Mutating a helical minibinder against the collagen X C1q domain

The surface in question, on the C1q domain of bovine collagen alpha-1(X), is mostly beta strand, with some adjoining loop. It mixes aromatic and aliphatic side chains with very small residues and a few acidic ones. The binder is a 64-residue helical miniprotein.

The target sequence: TGMPVSAFTVILSKAYPAIGTPIPFDKILYNKQQHYDPRTGIFTCKIPGIYYFSYHIHVKGTHAWVGLYKNGTPVMYTYDEYIKGYLDQASGSAVIDLTENDQVWLQLPNAGSNGLYSPEYVHSSFSGFLVAPM

The starting binder: DLLFKIAIIESIKNLIQQKAKGINYLKRREGDEDEDTQERKKIIKQFIAMYEEQIKGAIQLLNQ

Folding the sequences together gives this model.
């Protein structure tokens, strides 16, 4: 039997998404199983197991505070300083156990640190894949 | 499983890099007393503590 696949890599096409809600990474590099929804910004687990998620963000205009959320609870935060006149990159990654219908997404929880930059020539991205099924 | 260990090691590497960025900020601003910088130092210290806790947890997963 073949190994099950659940994987995505998505890119944010517009800088400075809304705070307090899942960030909709709308440009698809890979999403063949369609377990990530680019309109809502939510990955929904269809195959229980161990998952790896990673994200790479660009920071400009103000500081950036990004959270990786599981079912509405932040499980990891990444924070990066904006220095005027500079473009910086920060990243985060995590290994997470998921059960069917668990939801994972990225969110900006803080209005004062919402400097997530992603213009057409520098991409902020979010990826995930199933490491091992249960 | 090899893929599991690779994913955890990559997560630990990222956490160590983020922790180092925070520590370097604190060193760079060591003598800076203004209110905005002091609030930023407080936030960064909180994130460093979170990264340390997450590193410990990830190492425990490798030792299972």
């Amino acid at each position: 039997t073949g190994m099950p696949v659940s994987a995505f890599t998505v890119i944010l096409s517009k800088a400075y998404p809304a705070i307090g809600t899942p960030i909709p990474f709308d440009k698809i590099l890979y999403n063949k199983q369609q377990h990530y929804d680019p309109r809502t910004g939510i990955f929904t687990c269809k195959i229980p197991g161990i998952y790896y998620f990673s994200y790479h963000i660009h920071v400009k205009g103000t500081h950036a505070w990004v959270g990786l959320y599981k079912n509405g609870t932040p499980v990891m935060y990444t924070y990066d300083e904006y220095i005027k006149g500079y473009l910086d990159q920060a990243s985060g990654s995590a290994v997470i156990d998921l059960t069917e219908n668990d939801q994972v997404w990225l969110q900006l929880p803080n209005a004062g640190s919402n400097g997530l930059y992603s213009p057409e020539y520098v991409h902020s991205s979010f990826s995930g894949f199933l490491v091992a099924p249960m | 499983d090899l893929l599991f260990k690779i994913a955890i090691i990559e997560s630990i590497k990222n956490l160590i890099q983020q922790k180092a960025k925070g520590i370097n900020y604190l060193k760079r601003r060591e003598g800076d007393e203004d209110e905005d910088t002091q609030e930023r130092k407080k936030i960064i210290k909180q994130f460093i503590a979170m990264y340390e806790e997450q590193i410990k947890g990830a190492i425990q997963l490798l030792n299972q």

All structures and binding effects here come from computation, not experiment, and may be mistaken. Mutations are always in the binder, and each mutant is compared with the parent sequence, meaning the best design up to that point. The starting binder cannot be placed on the target with any certainty.

Leu3 to Asp with Ser11 to Tyr leaves predicted binding as poor as before. Neither version settles into a defined position, so there are no contacts to interpret, and the starting sequence stays.

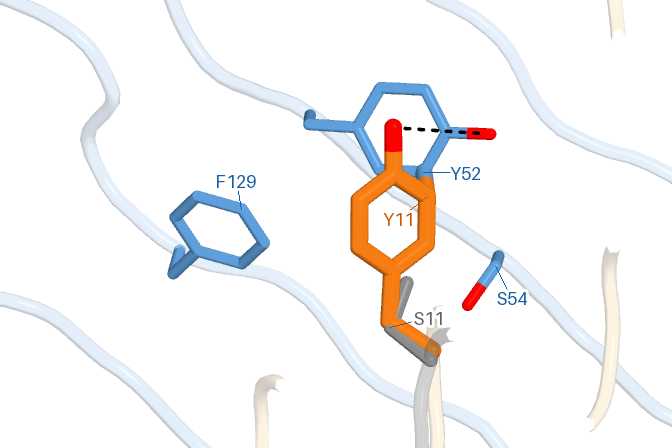
Ser11 to Tyr near target Tyr52, Ser54 and Phe129, with the old binder laid onto the new pose, the old side chain gray, the new one orange and target residues blue. These views use one predicted model apiece and draw its polar contacts as dashes; the text follows the consensus of the predictions, so the two can differ.

Met50 to Val makes no computed difference either and is dropped. Trading a flexible side chain in the second helix for a short, branched one still yields no reliable placement.

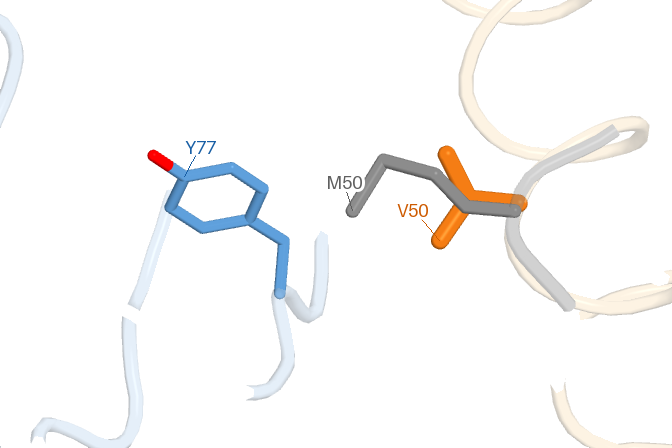
Met50 to Val, beside target Tyr77.

With Arg29 to Tyr and Phe47 to Leu, the modelled interaction gets stronger, and both enter the parent sequence. The binder now has a defined position. Tyr29, in the first helix, lies against target Glu81 and hydrogen bonds to it, while Leu47, in the second, rests on target Tyr77. Leucine may fit that ring more easily than the bulkier phenylalanine, but either mutation could be responsible.

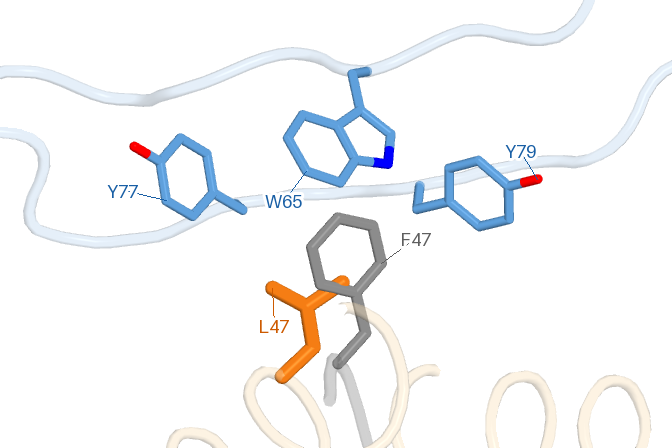
Phe47 to Leu, with target Trp65, Tyr77 and Tyr79.

Ser11 to Leu with Leu47 to Tyr is a predicted loss, and neither is kept. Ser11 only grazes target Tyr52, Ser93, Ala94 and Val95, and Leu47 sits on target Tyr77; with both enlarged, the binder no longer docks convincingly. Crowding at one or both sites is a reasonable guess.

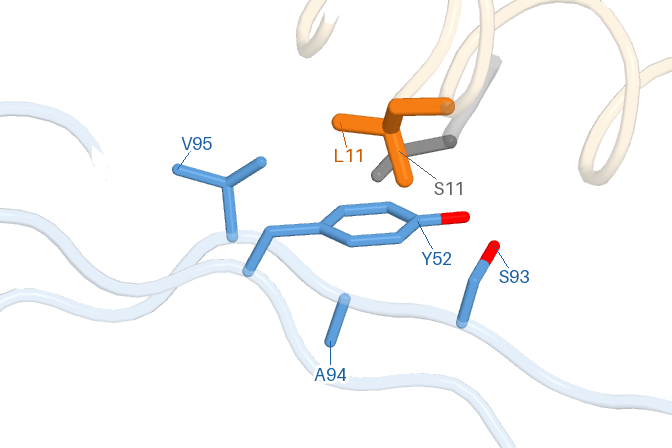
Ser11 to Leu, facing target Tyr52, Ser93, Ala94 and Val95.

Phe4 to Met is predicted to be harmless but no improvement, so phenylalanine stays. Near the start of the first helix, the ring touches target Ile50 and Val131, whereas methionine reaches only Ile50. Binder Ile8 also leaves target Val95 as binder Tyr25 meets target Asp80. This hydrophobic patch seems to tolerate some rearrangement.

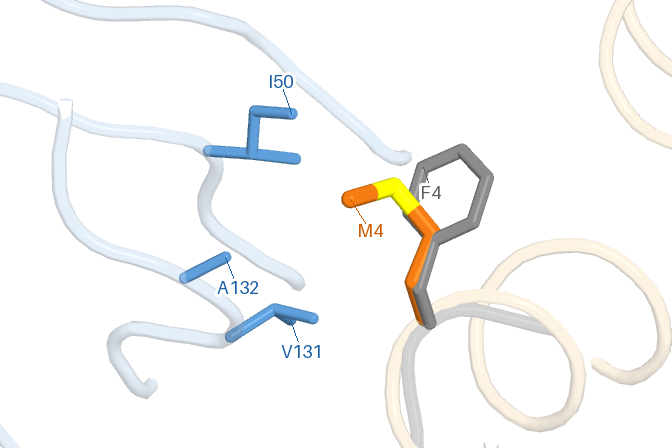
Phe4 to Met, near target Ile50, Val131 and Ala132.

For Gln18 to His with Tyr25 to Ala, computed binding goes down and the mutant is discarded. In the parent sequence, Gln18 hydrogen bonds to target Thr78 and the Ser91 backbone, and Tyr25 covers target Tyr79 and Glu81 while bonding to Asp80 and the Glu81 backbone. The mutant has no dependable placement. Alanine probably gives up too much packing, and histidine may suit the polar site poorly, but the effects cannot be separated.

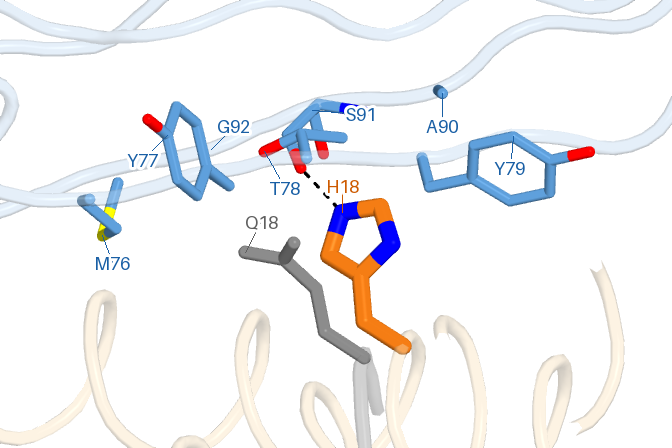
Gln18 to His, among target Met76 through Tyr79 and Ala90 through Gly92.

Ile8 to Leu with Gln18 to Asn brings a predicted gain, and both are carried forward. Leu8 touches target Val95 as isoleucine does, and binder Phe4 now joins it there. The shorter Asn18 keeps the bond to the target's Ser91 backbone but loses Thr78. Better packing around Val95 might outweigh that, though the contacts offer no clear explanation.

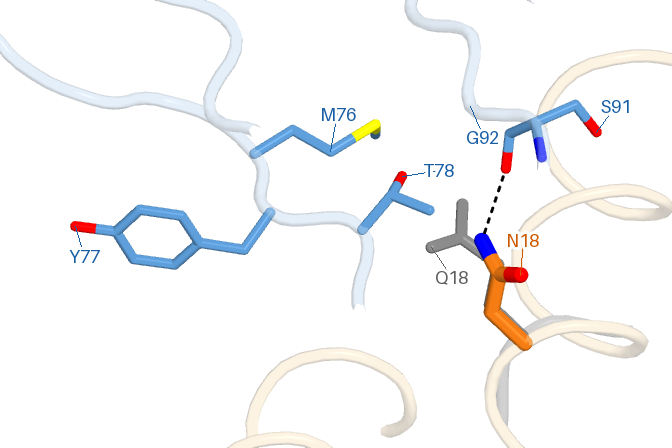
Gln18 to Asn, with target Met76, Tyr77, Thr78, Ser91 and Gly92.

Together, Ser11 to Val, Tyr25 to Phe and Tyr29 to His are predicted to be helpful, and all are adopted. Val11 nestles against target Tyr52, Ser93 and Ala94, which serine hardly reaches. Phe25 keeps only its packing against target Glu81, and His29 preserves both the contact and the hydrogen bond with that glutamate. Elsewhere, binder Lys21 gains a salt bridge to target Asp88, binder Arg40 engages target His63 and the Gly112 backbone, and binder Asn14 loses its bond to target Ser91. Valine plausibly fills a shallow gap, but its contribution is not isolated.

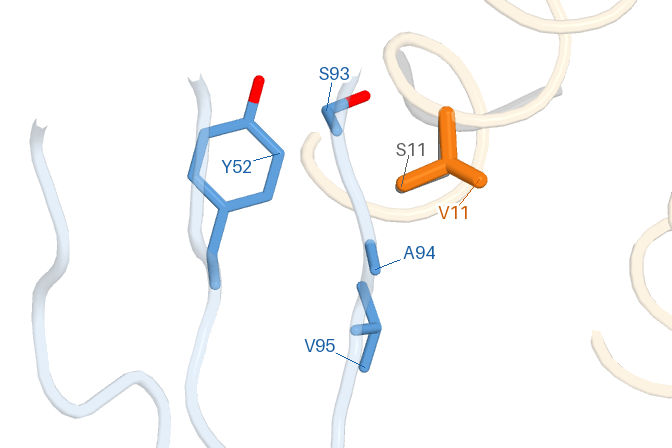
Ser11 to Val, opposite target Tyr52, Ser93, Ala94 and Val95.

Ala7 to Val with Phe25 to Tyr leaves the modelled interaction about level, and the parent sequence stands. Ala7 touches target Tyr52 alone, while valine adds Val95, Phe129 and Val131. The restored hydroxyl at position 25 finds no partner. Meanwhile binder Leu15 loses target Met76, binder Arg40 loses its bond to target Tyr79, and binder Asn14 switches from target Ser93 to Ser91. Extra contact in one place may be paid for in another.

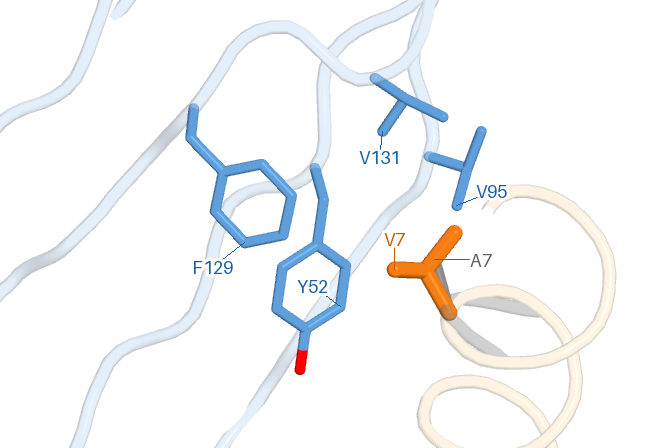
Ala7 to Val, with target Tyr52, Val95, Phe129 and Val131.

Ile43 to Leu is neutral in the prediction and is not retained. Both isomers lean from the second helix onto target Trp65, and leucine also reaches Tyr79. Either aliphatic shape appears adequate beside these rings.

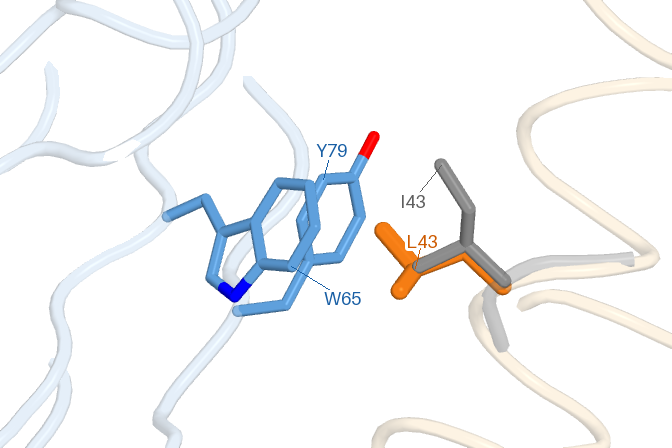
Ile43 to Leu, next to target Trp65 and Tyr79.

After Lys27 to Glu and Arg40 to Lys, the modelled interaction gets weaker, so both are set aside. Position 27 has no lasting contact with the target in either form. Arg40, in the second helix, lies against target His63 and hydrogen bonds to Tyr79, Ser113 and the Gly112 backbone, whereas lysine merely brushes His63 and Tyr79. Among other shifts, binder Leu15 and Met50 lose target Met76 and Tyr77, respectively. The broad guanidinium group likely offers something that charge alone does not, although the charge reversal at 27 could also matter.

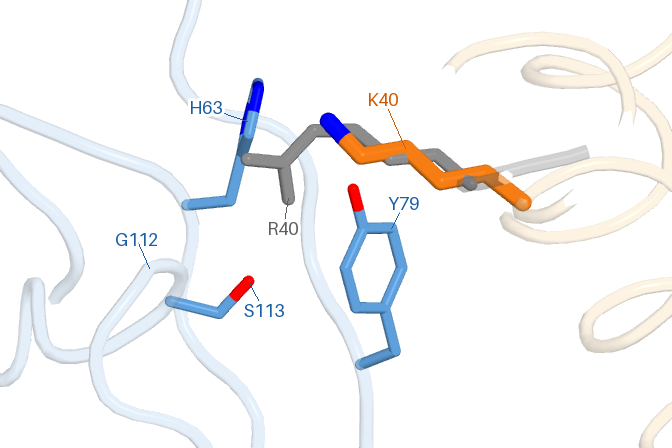
Arg40 to Lys, near target His63, Tyr79, Gly112 and Ser113.

With Ile6 to Met and Tyr51 to Trp, computed binding goes up, and this becomes the parent sequence. Neither residue at position 6 engages the target consistently. Trp51 keeps tyrosine's hydrogen bond to the backbone of target Tyr77 and adds packing against that residue, while binder Asn18 gains a bond to target Thr78. An indole combines a donor with a wide nonpolar face, which makes it the likelier contributor, though it is not tested alone.

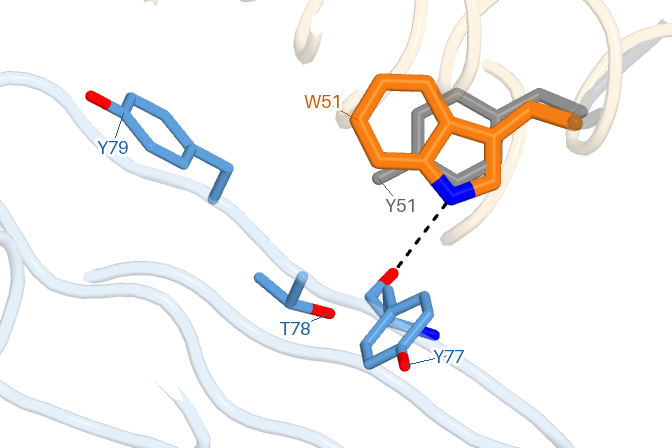
Tyr51 to Trp, alongside target Tyr77, Thr78 and Tyr79.

Ile43 to Phe with Trp51 to Asp gives a large predicted loss and is rejected. Phe43 extends beyond target Trp65 to Tyr77 and Tyr79, but Asp51 loses hold of the target altogether. Binder Leu15, Asn18 and Lys21 also give up contacts with target Met76, Thr78 and Asp80, respectively. Aspartate can neither donate tryptophan's hydrogen bond nor replace its surface, so I suspect position 51, though the larger ring at 43 might also displace the binder.

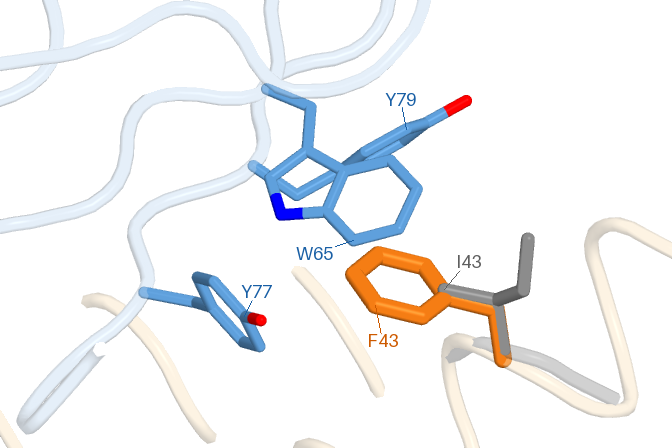
Ile43 to Phe, among target Trp65, Tyr77 and Tyr79.

The combination of Phe4 to Leu, Asn14 to Thr and Arg40 to Ser is predicted to be harmful and goes no further. Leu4 exchanges target Ile50 and Val95 for Val131. Thr14 does what asparagine does, lying over target Gly92 and bonding to Ser93. Ser40 forfeits arginine's network and only skims target Tyr79. The shortening at 40 and the shift at 4 therefore look more suspect than the threonine.

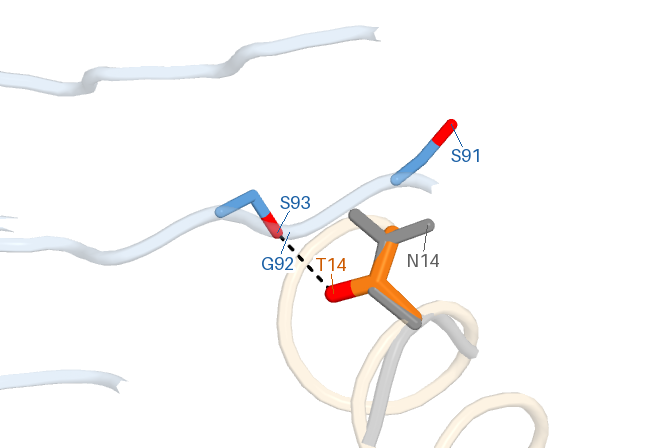
Asn14 to Thr, over target Ser91, Gly92 and Ser93.

Glu10 to Asn, Val11 to His and Phe25 to His weaken the modelled interaction, and none is kept. Asn10 largely loses glutamate's packing against target Tyr52. His11 also leaves Tyr52, though it stays on target Ser93 and Ala94 and hydrogen bonds to Ser93. His25 adds a bond to target Glu81. In the second helix, binder Leu47 and Gln54 lose target Tyr79 and Met76, respectively. The new hydrogen bonds may not repay the lost packing and the cost of taking polar groups out of water.

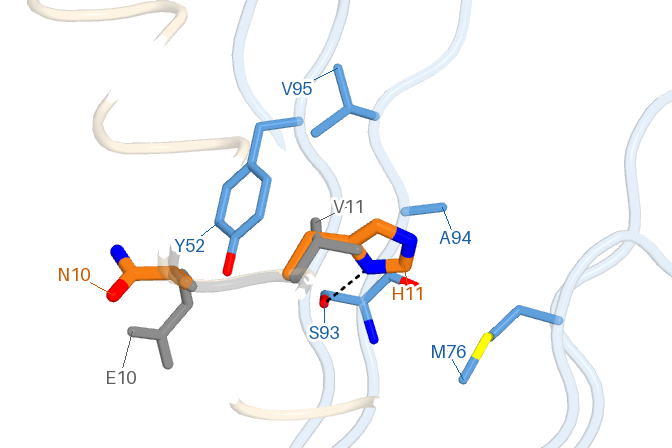
Val11 to His and Glu10 to Asn, with target Tyr52, Met76, Ser93, Ala94 and Val95.

For Ala7 to Phe with Arg40 to Asn, computed binding goes down sharply, and the parent sequence is unchanged. Phe7 reaches past target Tyr52 to Phe129 and Val131, but binder Leu3, Phe4 and Leu8 lose target Phe129, Ile50 and Val95, respectively, as though the ring props the helix away. Asn40 holds only target Tyr79 among arginine's partners. Both mutations could contribute.

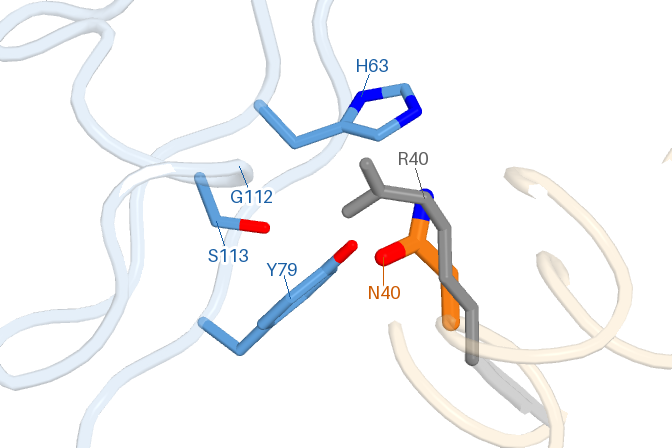
Arg40 to Asn, with target His63, Tyr79, Gly112 and Ser113.

Phe25 to Ile yields a slight predicted gain and is kept. Isoleucine maintains the contact with target Glu81 and adds Tyr79, suggesting that this site needs packing more than it needs a ring. Binder Arg40 trades its hydrogen bonds to target Tyr79, Gly112 and Ser113 for a salt bridge with Glu81, so those particular bonds appear replaceable.

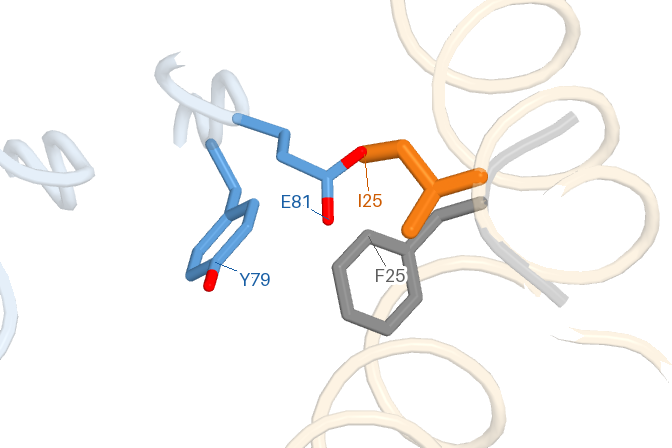
Phe25 to Ile, beside target Tyr79 and Glu81.

That mutant is the best design overall, with a confidently modelled interface and predicted binding far better than at the start. Its new residues are Met6, Leu8, Val11, Asn18, Ile25, His29, Leu47 and Trp51.

The final binder: DLLFKMALIEVIKNLIQNKAKGINILKRHEGDEDEDTQERKKIIKQLIAMWEEQIKGAIQLLNQ

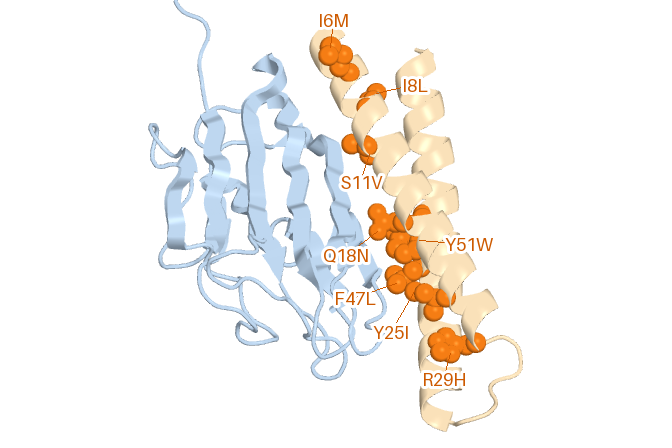
The whole final complex, with the target pale blue, the binder pale orange and side chains that differ from the start as orange spheres.

The predictions favor a first helix that follows the target's chemistry from nonpolar to polar to charged. Binder Leu3, Phe4, Ala7, Leu8 and Val11 cover the patch formed by target Ile50, Tyr52, Val95, Phe129 and Val131, with compact side chains preferred at 7 and 11. Short polar residues at binder positions 14 and 18 hydrogen bond to target Ser93, Thr78 and the Ser91 backbone. Binder Lys21, Arg28 and His29 then meet the acidic cluster of target Asp80, Glu81 and Asp88, with a substantial hydrophobic residue at binder position 25.

On the second helix, they favor arginine at 40, aliphatic residues at 43, 44 and 47 against target Trp65, Tyr77 and Tyr79, and tryptophan at 51 to cover target Tyr77 and bond to its backbone. They argue against a ring at 7, anything larger than valine at 11, aromatics at 47, alanine at 25, shorter residues at 40 and aspartate at 51, although each warning rests on mutants with several changes. Added contacts are no guarantee of a predicted gain, especially when they cost other binder residues their packing.